How does a small protein grip a surface that mixes charged, polar and greasy groups? This site, on an N-acetyltransferase domain-containing protein from Hyphomicrobiales, spread all three across helices, strands and loops. Covering a hydrophobic side chain is generally favorable, but a polar group taken out of water needs a new partner.

The target sequence: MKARTATVGDLEDVFRDLSKRMSDEYVAAGKDPKIAYDNLMMNLKEGRAHALVQNDKTVAIIAWHEHSDAAVTLFAAREDFFNAATVRFCKRHIRQIQALAGNLPIHSTSWLRGPDVAKWFRVIGYVEREPVGGASLFELPPAASEKRIGQHEAGDEESNISAHRRTG

We began with this 65-residue helical minibinder: MSKRLLRIYLEVEAQRIVDAVYVMLKTGKYPHHLREFVKRFEGFSLLELRNYFYDAAEKLFRALQ

Co-folded model of the target and the binder:
């Protein structure tokens, strides 16, 4: 799997065949997929969206925007994204997004309930915070400087699912 | 709730308002009591709505300090 700057075609490809998990997340959030599409497109046009590519197929879009002192993610995926091989890549890639966002903490929410979502976020390096407004809140802390105490590559969780993302 | 968690909560709610106003503007369907409120945002892009309501959330956060 690899990442690159997303194109309109990438976003179209993903939304043509959304995974059930993403559809369920949008339903749980009370969000029409068309609204999720438009929010992702807005960030894509601002240069803040990546396409995640596996076997020459775009399997996910992750976007972000910065507000105050954090980056907030948005995400959409096809079913092909949700497999164990994706986890290790996502752990590395979310840190790349964090670097692009000036090493701000990253906030992601999930409206779906279940231990699998929390396990996924934990394995890719997020910390679960108190829920907000009925959503699970996950935070990726800023990467620590190696020269300070090191702390870095501490991630040692395992998991399988979903997503870097979410939309508000 | 910590100050940081309060800020995040207000941002999550702001995004929900952005999405709701955006839908009302696109469909032209909104409750009667919201008509004048929603009309203030006619012609706003999605980005302009996000900036407006996230700024409002920041102002509210500061007012609650």
């Amino acid at each position: 799997m690899k990442a690159r700057t997303a194109t309109v075609g990438d976003l179209e490809d993903v939304f043509r065949d959304l995974s059930k998990r993403m559809s369920d997340e949008y339903v749980a959030a009370g969000k029409d997929p068309k609204i999720a599409y438009d929010n992702l497109m807005m960030n894509l046009k601002e240069g803040r969206a990546h396409a995640l590519v596996q076997n020459d197929k775009t399997v996910a879009i992750i976007a972000w925007h910065e507000h105050s002192d954090a980056a907030v993610t948005l995400f959409a995926a096809r079913e092909d994204f949700f497999n164990a091989a994706t986890v290790r890549f996502c752990k590395r890639h979310i840190r790349q997004i964090q670097a692009l966002a000036g090493n701000l903490p990253i906030h992601s929410t999930s409206w779906l309930r279940g231990p699998d979502v929390a396990k996924w976020f934990r394995v890719i390096g997020y910390v679960e915070r108190e829920p907000v407004g009925g959503a699970s809140l996950f935070e990726l802390p800023p990467a620590a400087s190696e020269k300070r105490i090191g702390q870095h590559e501490a991630g040692d969780e395992e998991s399988n699912i979903s997503a870097h993302r979410r939309t508000g | 709730m910590s100050k940081r968690l309060l800020r995040i909560y207000l941002e999550v709610e702001a995004q929900r308002i952005v999405d709701a106003v955006y839908v009302m503007l696109k469909t032209g369907k909104y409750p009667h009591h919201l008509r004048e409120f929603v009309k203030r945002f006619e012609g706003f892009s999605l980005l302009e709505l996000r900036n407006y309501f996230y700024d409002a959330a920041e102002k509210l956060f500061r007012a609650l300090q």

Every structure here was computed, and every verdict on binding was predicted from a modeled interface, not measured. Each variant was made from the best design so far, which I'll call the baseline, and compared with it. Mutations were always in the binder.

## Variant 1: Q15N

If I had to sum up the prediction for Q15N, it'd be far worse. On the binder's first helix, Q15 had hydrogen-bonded to target N39 and touched target G168. With asparagine, the model found no reliable placement for the binder. The amide was still there, so perhaps a side chain one carbon shorter couldn't reach its partner.

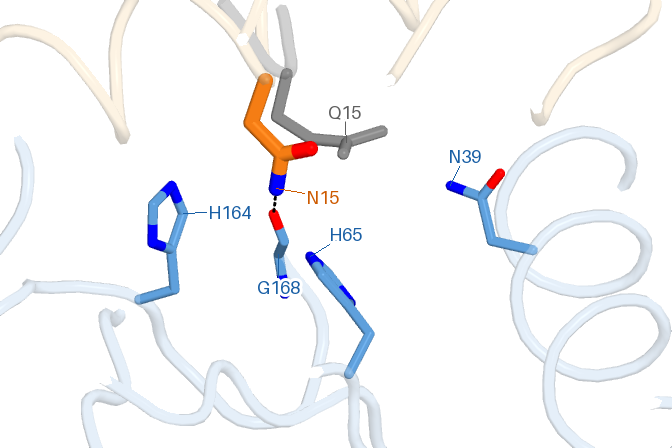
Q15N, with the old side chain gray, the new one orange, and target N39, H65, H164 and G168 blue. Dashes in these pictures mark polar contacts in a single prediction; a bond that most other predictions lack is treated as absent in the text.

## Variant 2: R4N

Flag on R4N: a large predicted affinity loss. R4, early in helix 1, had formed a salt bridge with target E139 while sitting near the like charge of target R129. The variant gave no trustworthy complex, so I couldn't tell whether the trouble lay in losing arginine or in introducing asparagine, a poor helix former.

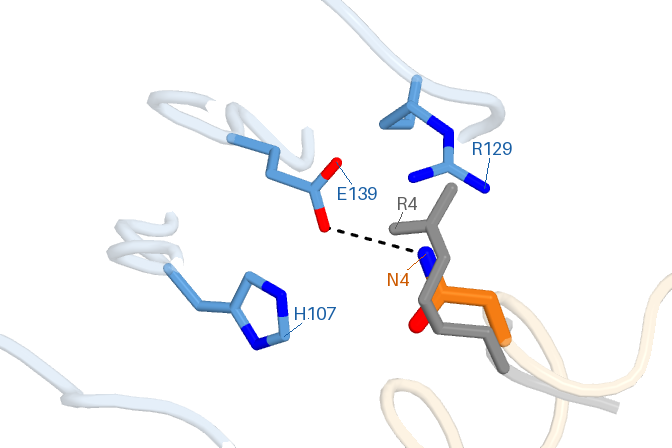
R4N beside target H107, R129 and E139.

## Variant 3: E11G

E11G likely favored complex formation, by the model's account, and became the baseline. E11, on helix 1, had rested against target H67, which glycine hardly reached. Meanwhile, binder R7 gained a salt bridge with target D69. My inference was that removing a negative charge suited this acidic loop.

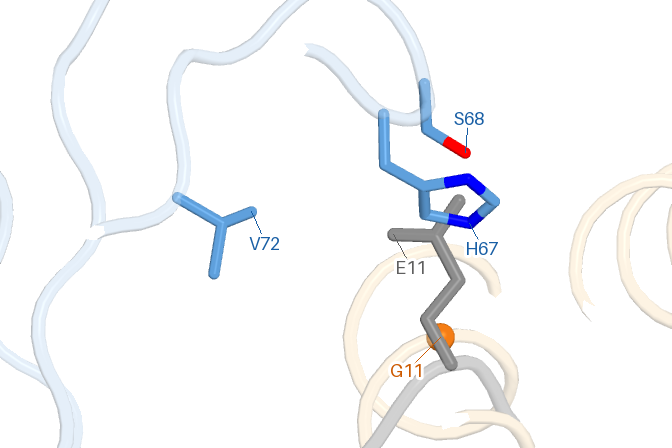
E11G with target H67, S68 and V72.

## Variant 4: R7M, I8K, Y22S

From what the model said, R7M, I8K and Y22S together likely diminished binding severely. No dependable pose emerged. In the baseline, R7 had paired with target D69, I8 had nestled against target H107, V132 and L137, and Y22 had engaged target I35 and D38. Removing a salt bridge, charging a hydrophobic contact or deleting a ring could each have hurt helix 1.

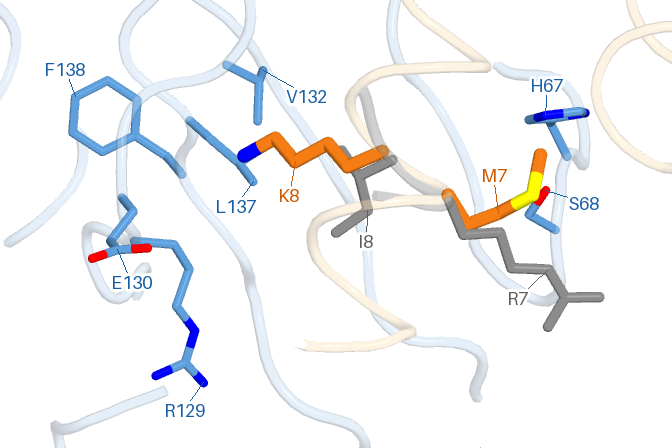
I8K and R7M, laid onto the earlier design's pose, near target H67, S68, V132 and L137.

## Variant 5: L5F, Y22L, L47R

In a word, the prediction for L5F, Y22L and L47R was worse. F5 added target R129 to its contact with E130. L22 kept target I35 but lost the packing and hydrogen bond with D38. On helix 3, R47 stayed against target M42 and bridged to E46, but approached the target's positive R48. The new contacts apparently didn't cover the costs, though no single mutation could be blamed.

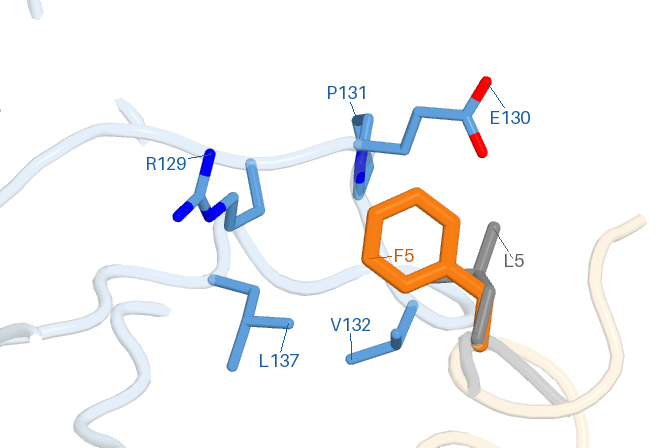
L5F among target R129, E130, P131, V132 and L137.

## Variant 6: R50Q

R50Q drew a flag for a possible loss of modeled affinity. From helix 3, arginine had lain against target M42 and H65 and hydrogen-bonded to N43 and H65. Glutamine kept only the packing with H65. Arginine's reach and hydrogen-bond donors seemed worth more than any repulsion from nearby target R48.

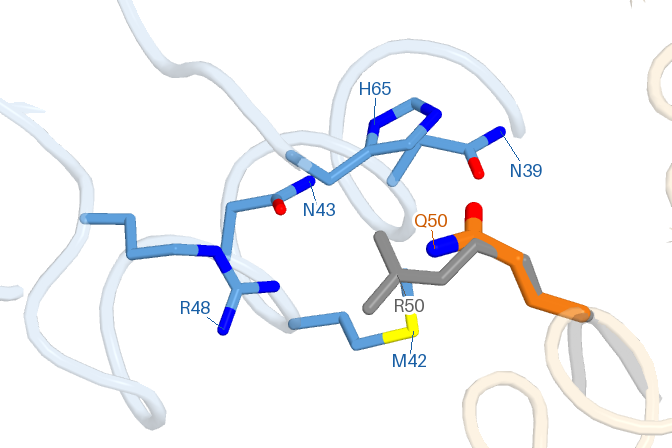
R50Q with target M42, N43, R48 and H65.

## Variant 7: L46P

L46P was predicted to strongly disfavor complex formation. L46, on helix 3, had sat against D38, N39 and M42 of a target helix, and the proline variant had no convincing bound arrangement. Proline lacks the backbone NH that a helix uses, so it may have disturbed the local structure as well as the fit.

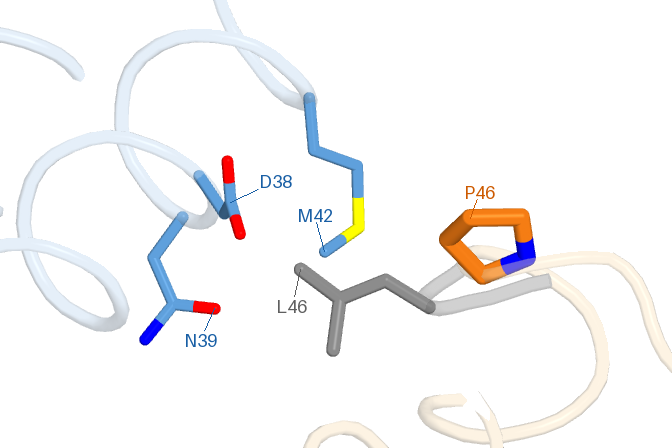
L46P facing target D38, N39 and M42.

## Variant 8: Y22H

According to the model, Y22H likely had little effect on binding, so the baseline kept tyrosine. Histidine gave up the packing against target D38 but still hydrogen-bonded to it and leaned on target I35. Elsewhere, binder Y54 picked up target H164. Either polar ring seemed able to do the job at position 22.

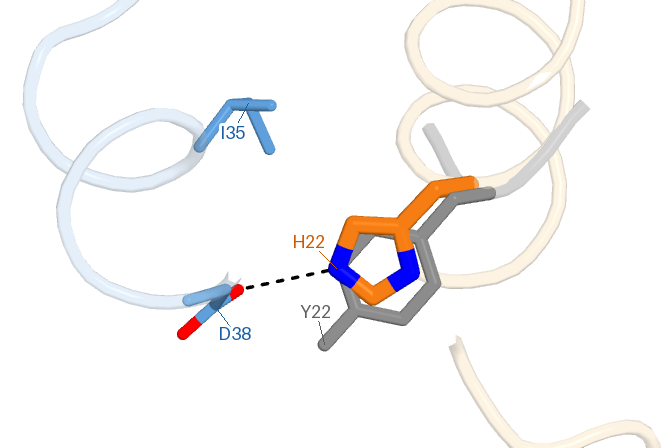
Y22H next to target I35 and D38.

## Variant 9: L46F

My summary of the forecast for L46F would be much worse. Where leucine had fitted against target D38, N39 and M42, phenylalanine left the binder without a credible placement. Hydrophobicity alone was apparently insufficient, and the ring may have been too bulky or too flat.

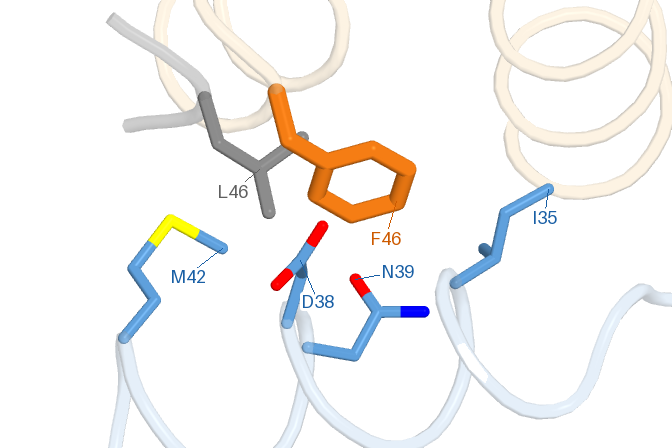
L46F with target I35, D38, N39 and M42.

## Variant 10: L46H

Flag on L46H: a steep drop in predicted affinity. Histidine could in principle hydrogen-bond with target D38 or N39, yet no reliable complex replaced leucine's packing. Taken with proline and phenylalanine, this suggested that the spot depended on leucine's shape.

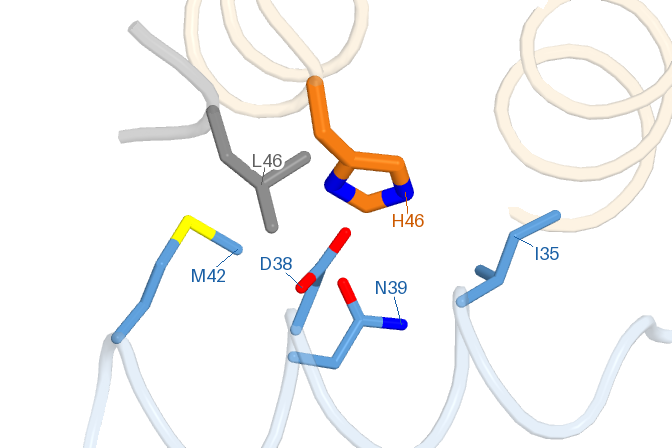
L46H with target I35, D38, N39 and M42.

## Variant 11: L5Q

In the model, L5Q likely favored complex formation, and it joined G11 in the baseline. Leucine had simply touched target E130. Glutamine kept that contact and hydrogen-bonded to the backbone of target E130 and P131, plausibly satisfying polar groups that leucine couldn't. Other gains may have contributed: binder R4 hydrogen-bonded to target H107, while target E46 gained packing from binder L47 and a salt bridge from binder R50.

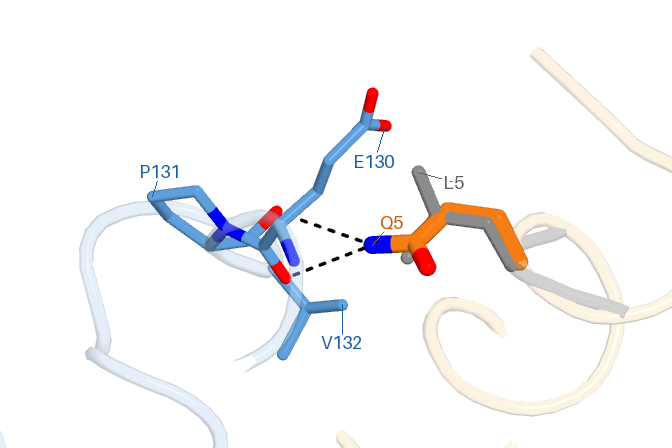
L5Q beside target E130, P131 and V132.

## Variant 12: E36P, K39E, R62K

From what the model said, E36P, K39E and R62K likely left binding about the same, and they weren't kept. Positions 36 and 39 on helix 2, and 62 on helix 3, had no consistent contact with the target before or after. Binder R4 lost its hydrogen bond to target H107, and binder R50 its bridge to target E46, hinting that neither link was crucial.

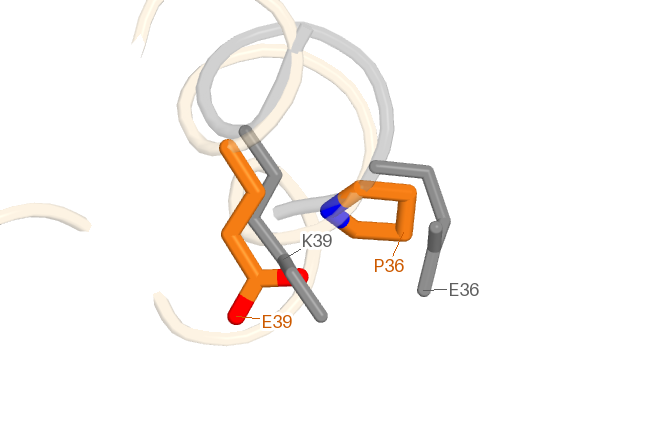
E36P and K39E, with no target residue near enough to draw.

## Variant 13: R7L

If I had one word for the R7L prediction, it'd be worse. Leucine still lay against target S68, as arginine had, but couldn't form the salt bridge with D69. That pointed to charge pairing as the useful feature here.

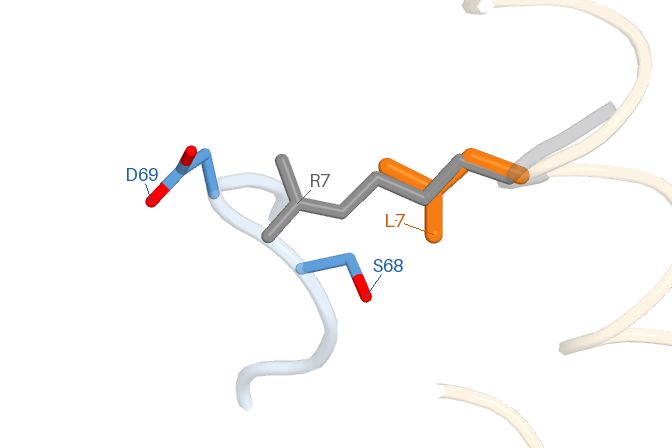
R7L with target S68 and D69.

## Variant 14: R4H, G11R, Y54N

The flag on R4H, G11R and Y54N was a possible gain in predicted affinity, and all three entered the baseline. H4 only grazed target H107 and E139, giving up arginine's hydrogen bond and salt bridge. R11 reached where glycine couldn't, lying against target H67 and pairing with D69. N54, on helix 3, kept target H67 but lost tyrosine's hydrogen bond to H65.

Binder R7 also shifted its packing from target S68 to D69, and binder E58 lost its hydrogen bond to S68. The added charge pairing was a tempting explanation, but no variant isolated it. Arginine at position 4, at least, proved dispensable in this combination.

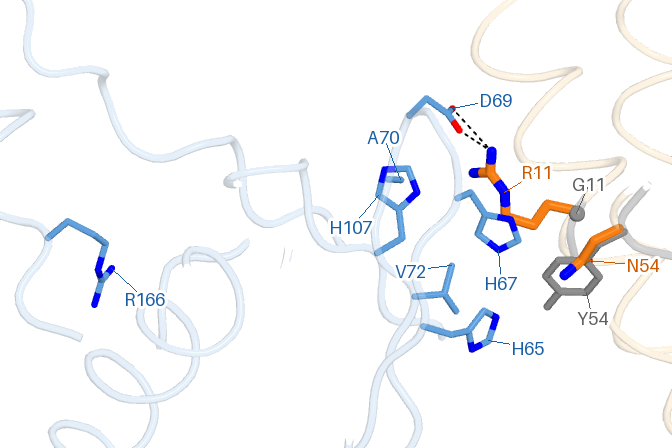
Y54N and G11R near target H65, H67, D69 and V72.

## Variant 15: R7L

Made on the updated baseline, R7L likely disfavored complex formation in the model. Arginine had hydrogen-bonded to target S68 and bridged to D69, whereas leucine merely brushed D69. Binder Q5 regained its hydrogen bonds to the target backbone, which had lapsed in the baseline. Apparently neither those nor the presence of R11 made up for R7.

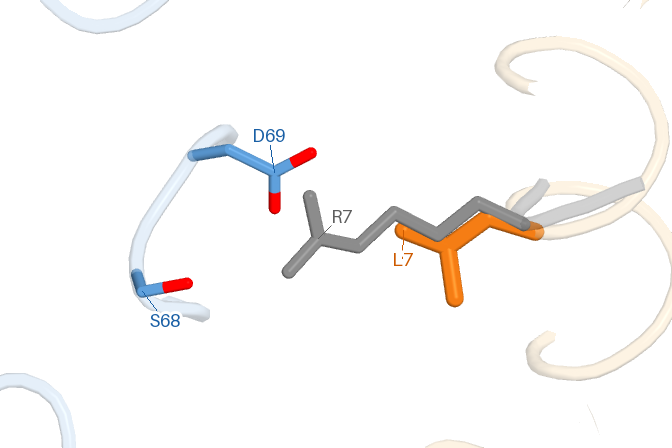
R7L beside target S68 and D69.

## Variant 16: V23L

Going by the model, V23L likely made no real difference to binding, and valine stayed. Both side chains reached from helix 1 to target I35. This hydrophobic contact seemed to tolerate an extra carbon without profiting from it.

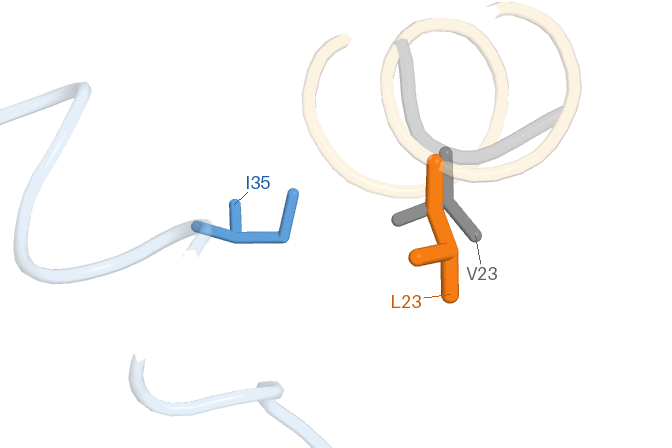
V23L against target I35.

## Variant 17: F61W

Summed up in a word, the computed outcome for F61W was worse. Neither ring, on helix 3, held a lasting contact with the target. Elsewhere, binder R7 lost its hydrogen bond to target S68, and binder R11 traded its bridge with target D69 for packing against V72. Binder E58 gained contacts with target H67 and S68. Any effect was presumably indirect, perhaps through this rearrangement.

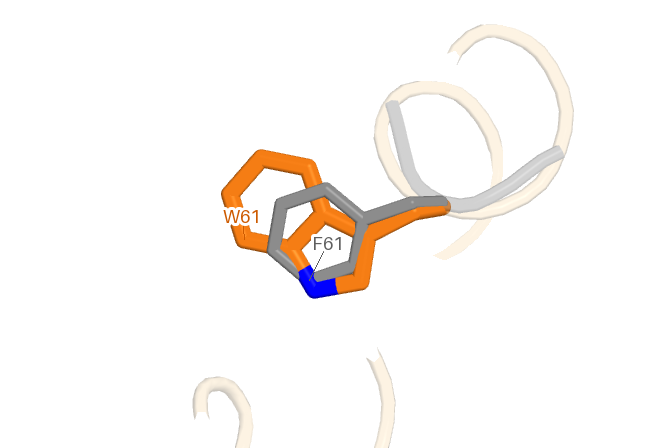
F61W, with no target residue close enough to show.

## Variant 18: L34D

Flag on L34D: a possible loss of predicted affinity. This helix 2 position made no persistent target contact with either side chain, so the contacts didn't explain the result. Aspartate might have unsettled the binder's own fold, but that was only a guess.

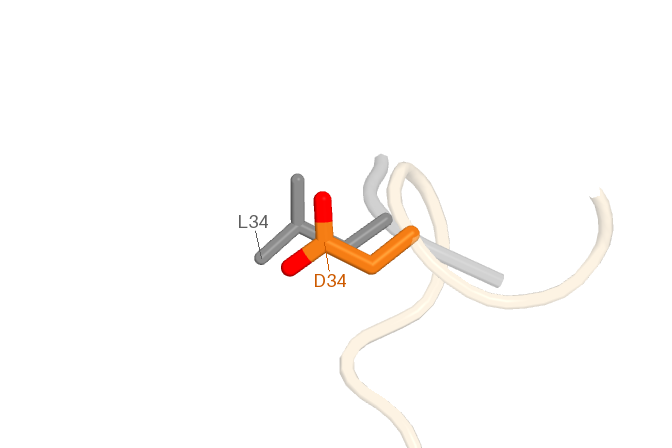
L34D, with no target residue within drawing range.

## What this target asked of a binder

The best design overall was variant 14, carrying R4H, L5Q, E11R (by way of glycine) and Y54N. It was predicted to bind far better than the start, with a confidently modeled interface.

Its sequence: MSKHQLRIYLRVEAQRIVDAVYVMLKTGKYPHHLREFVKRFEGFSLLELRNYFNDAAEKLFRALQ

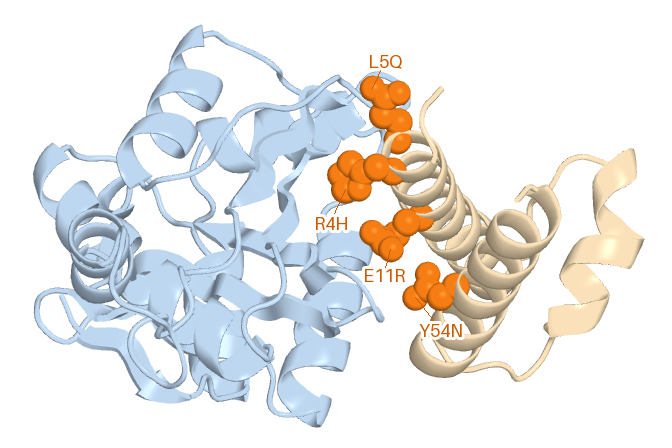
The final complex, with the target pale blue, the binder pale orange, and side chains that differ from the start as orange spheres.

So what did the predictions favor? On helix 1, they favored positive charge facing target D69, supplied by R7 and R11, with the more direct evidence for R7. Nearby, binder I8, Y9, V12 and R16 covered the patch formed by target H107, W111, V132, G133 and L137. Glutamine helped at position 5, although its contacts didn't persist in the final model.

Against the target's helical face, the predictions preferred glutamine's reach at position 15, and accepted a hydrogen-bonding ring at 22 and either valine or leucine at 23. Binder D19 and K26 paired with target K31 and D38, respectively, but were never varied. On helix 3, the favored residues were leucine at 46 and arginine at 50, with L47 joining them against target M42.

The predictions argued most strongly against asparagine at 4 or 15, against proline, phenylalanine or histidine at 46, and against combining R7M, I8K and Y22S. They also discouraged glutamate at 11, leucine at 7 and glutamine at 50. Even away from the interface, aspartate at 34 and tryptophan at 61 carried a predicted cost.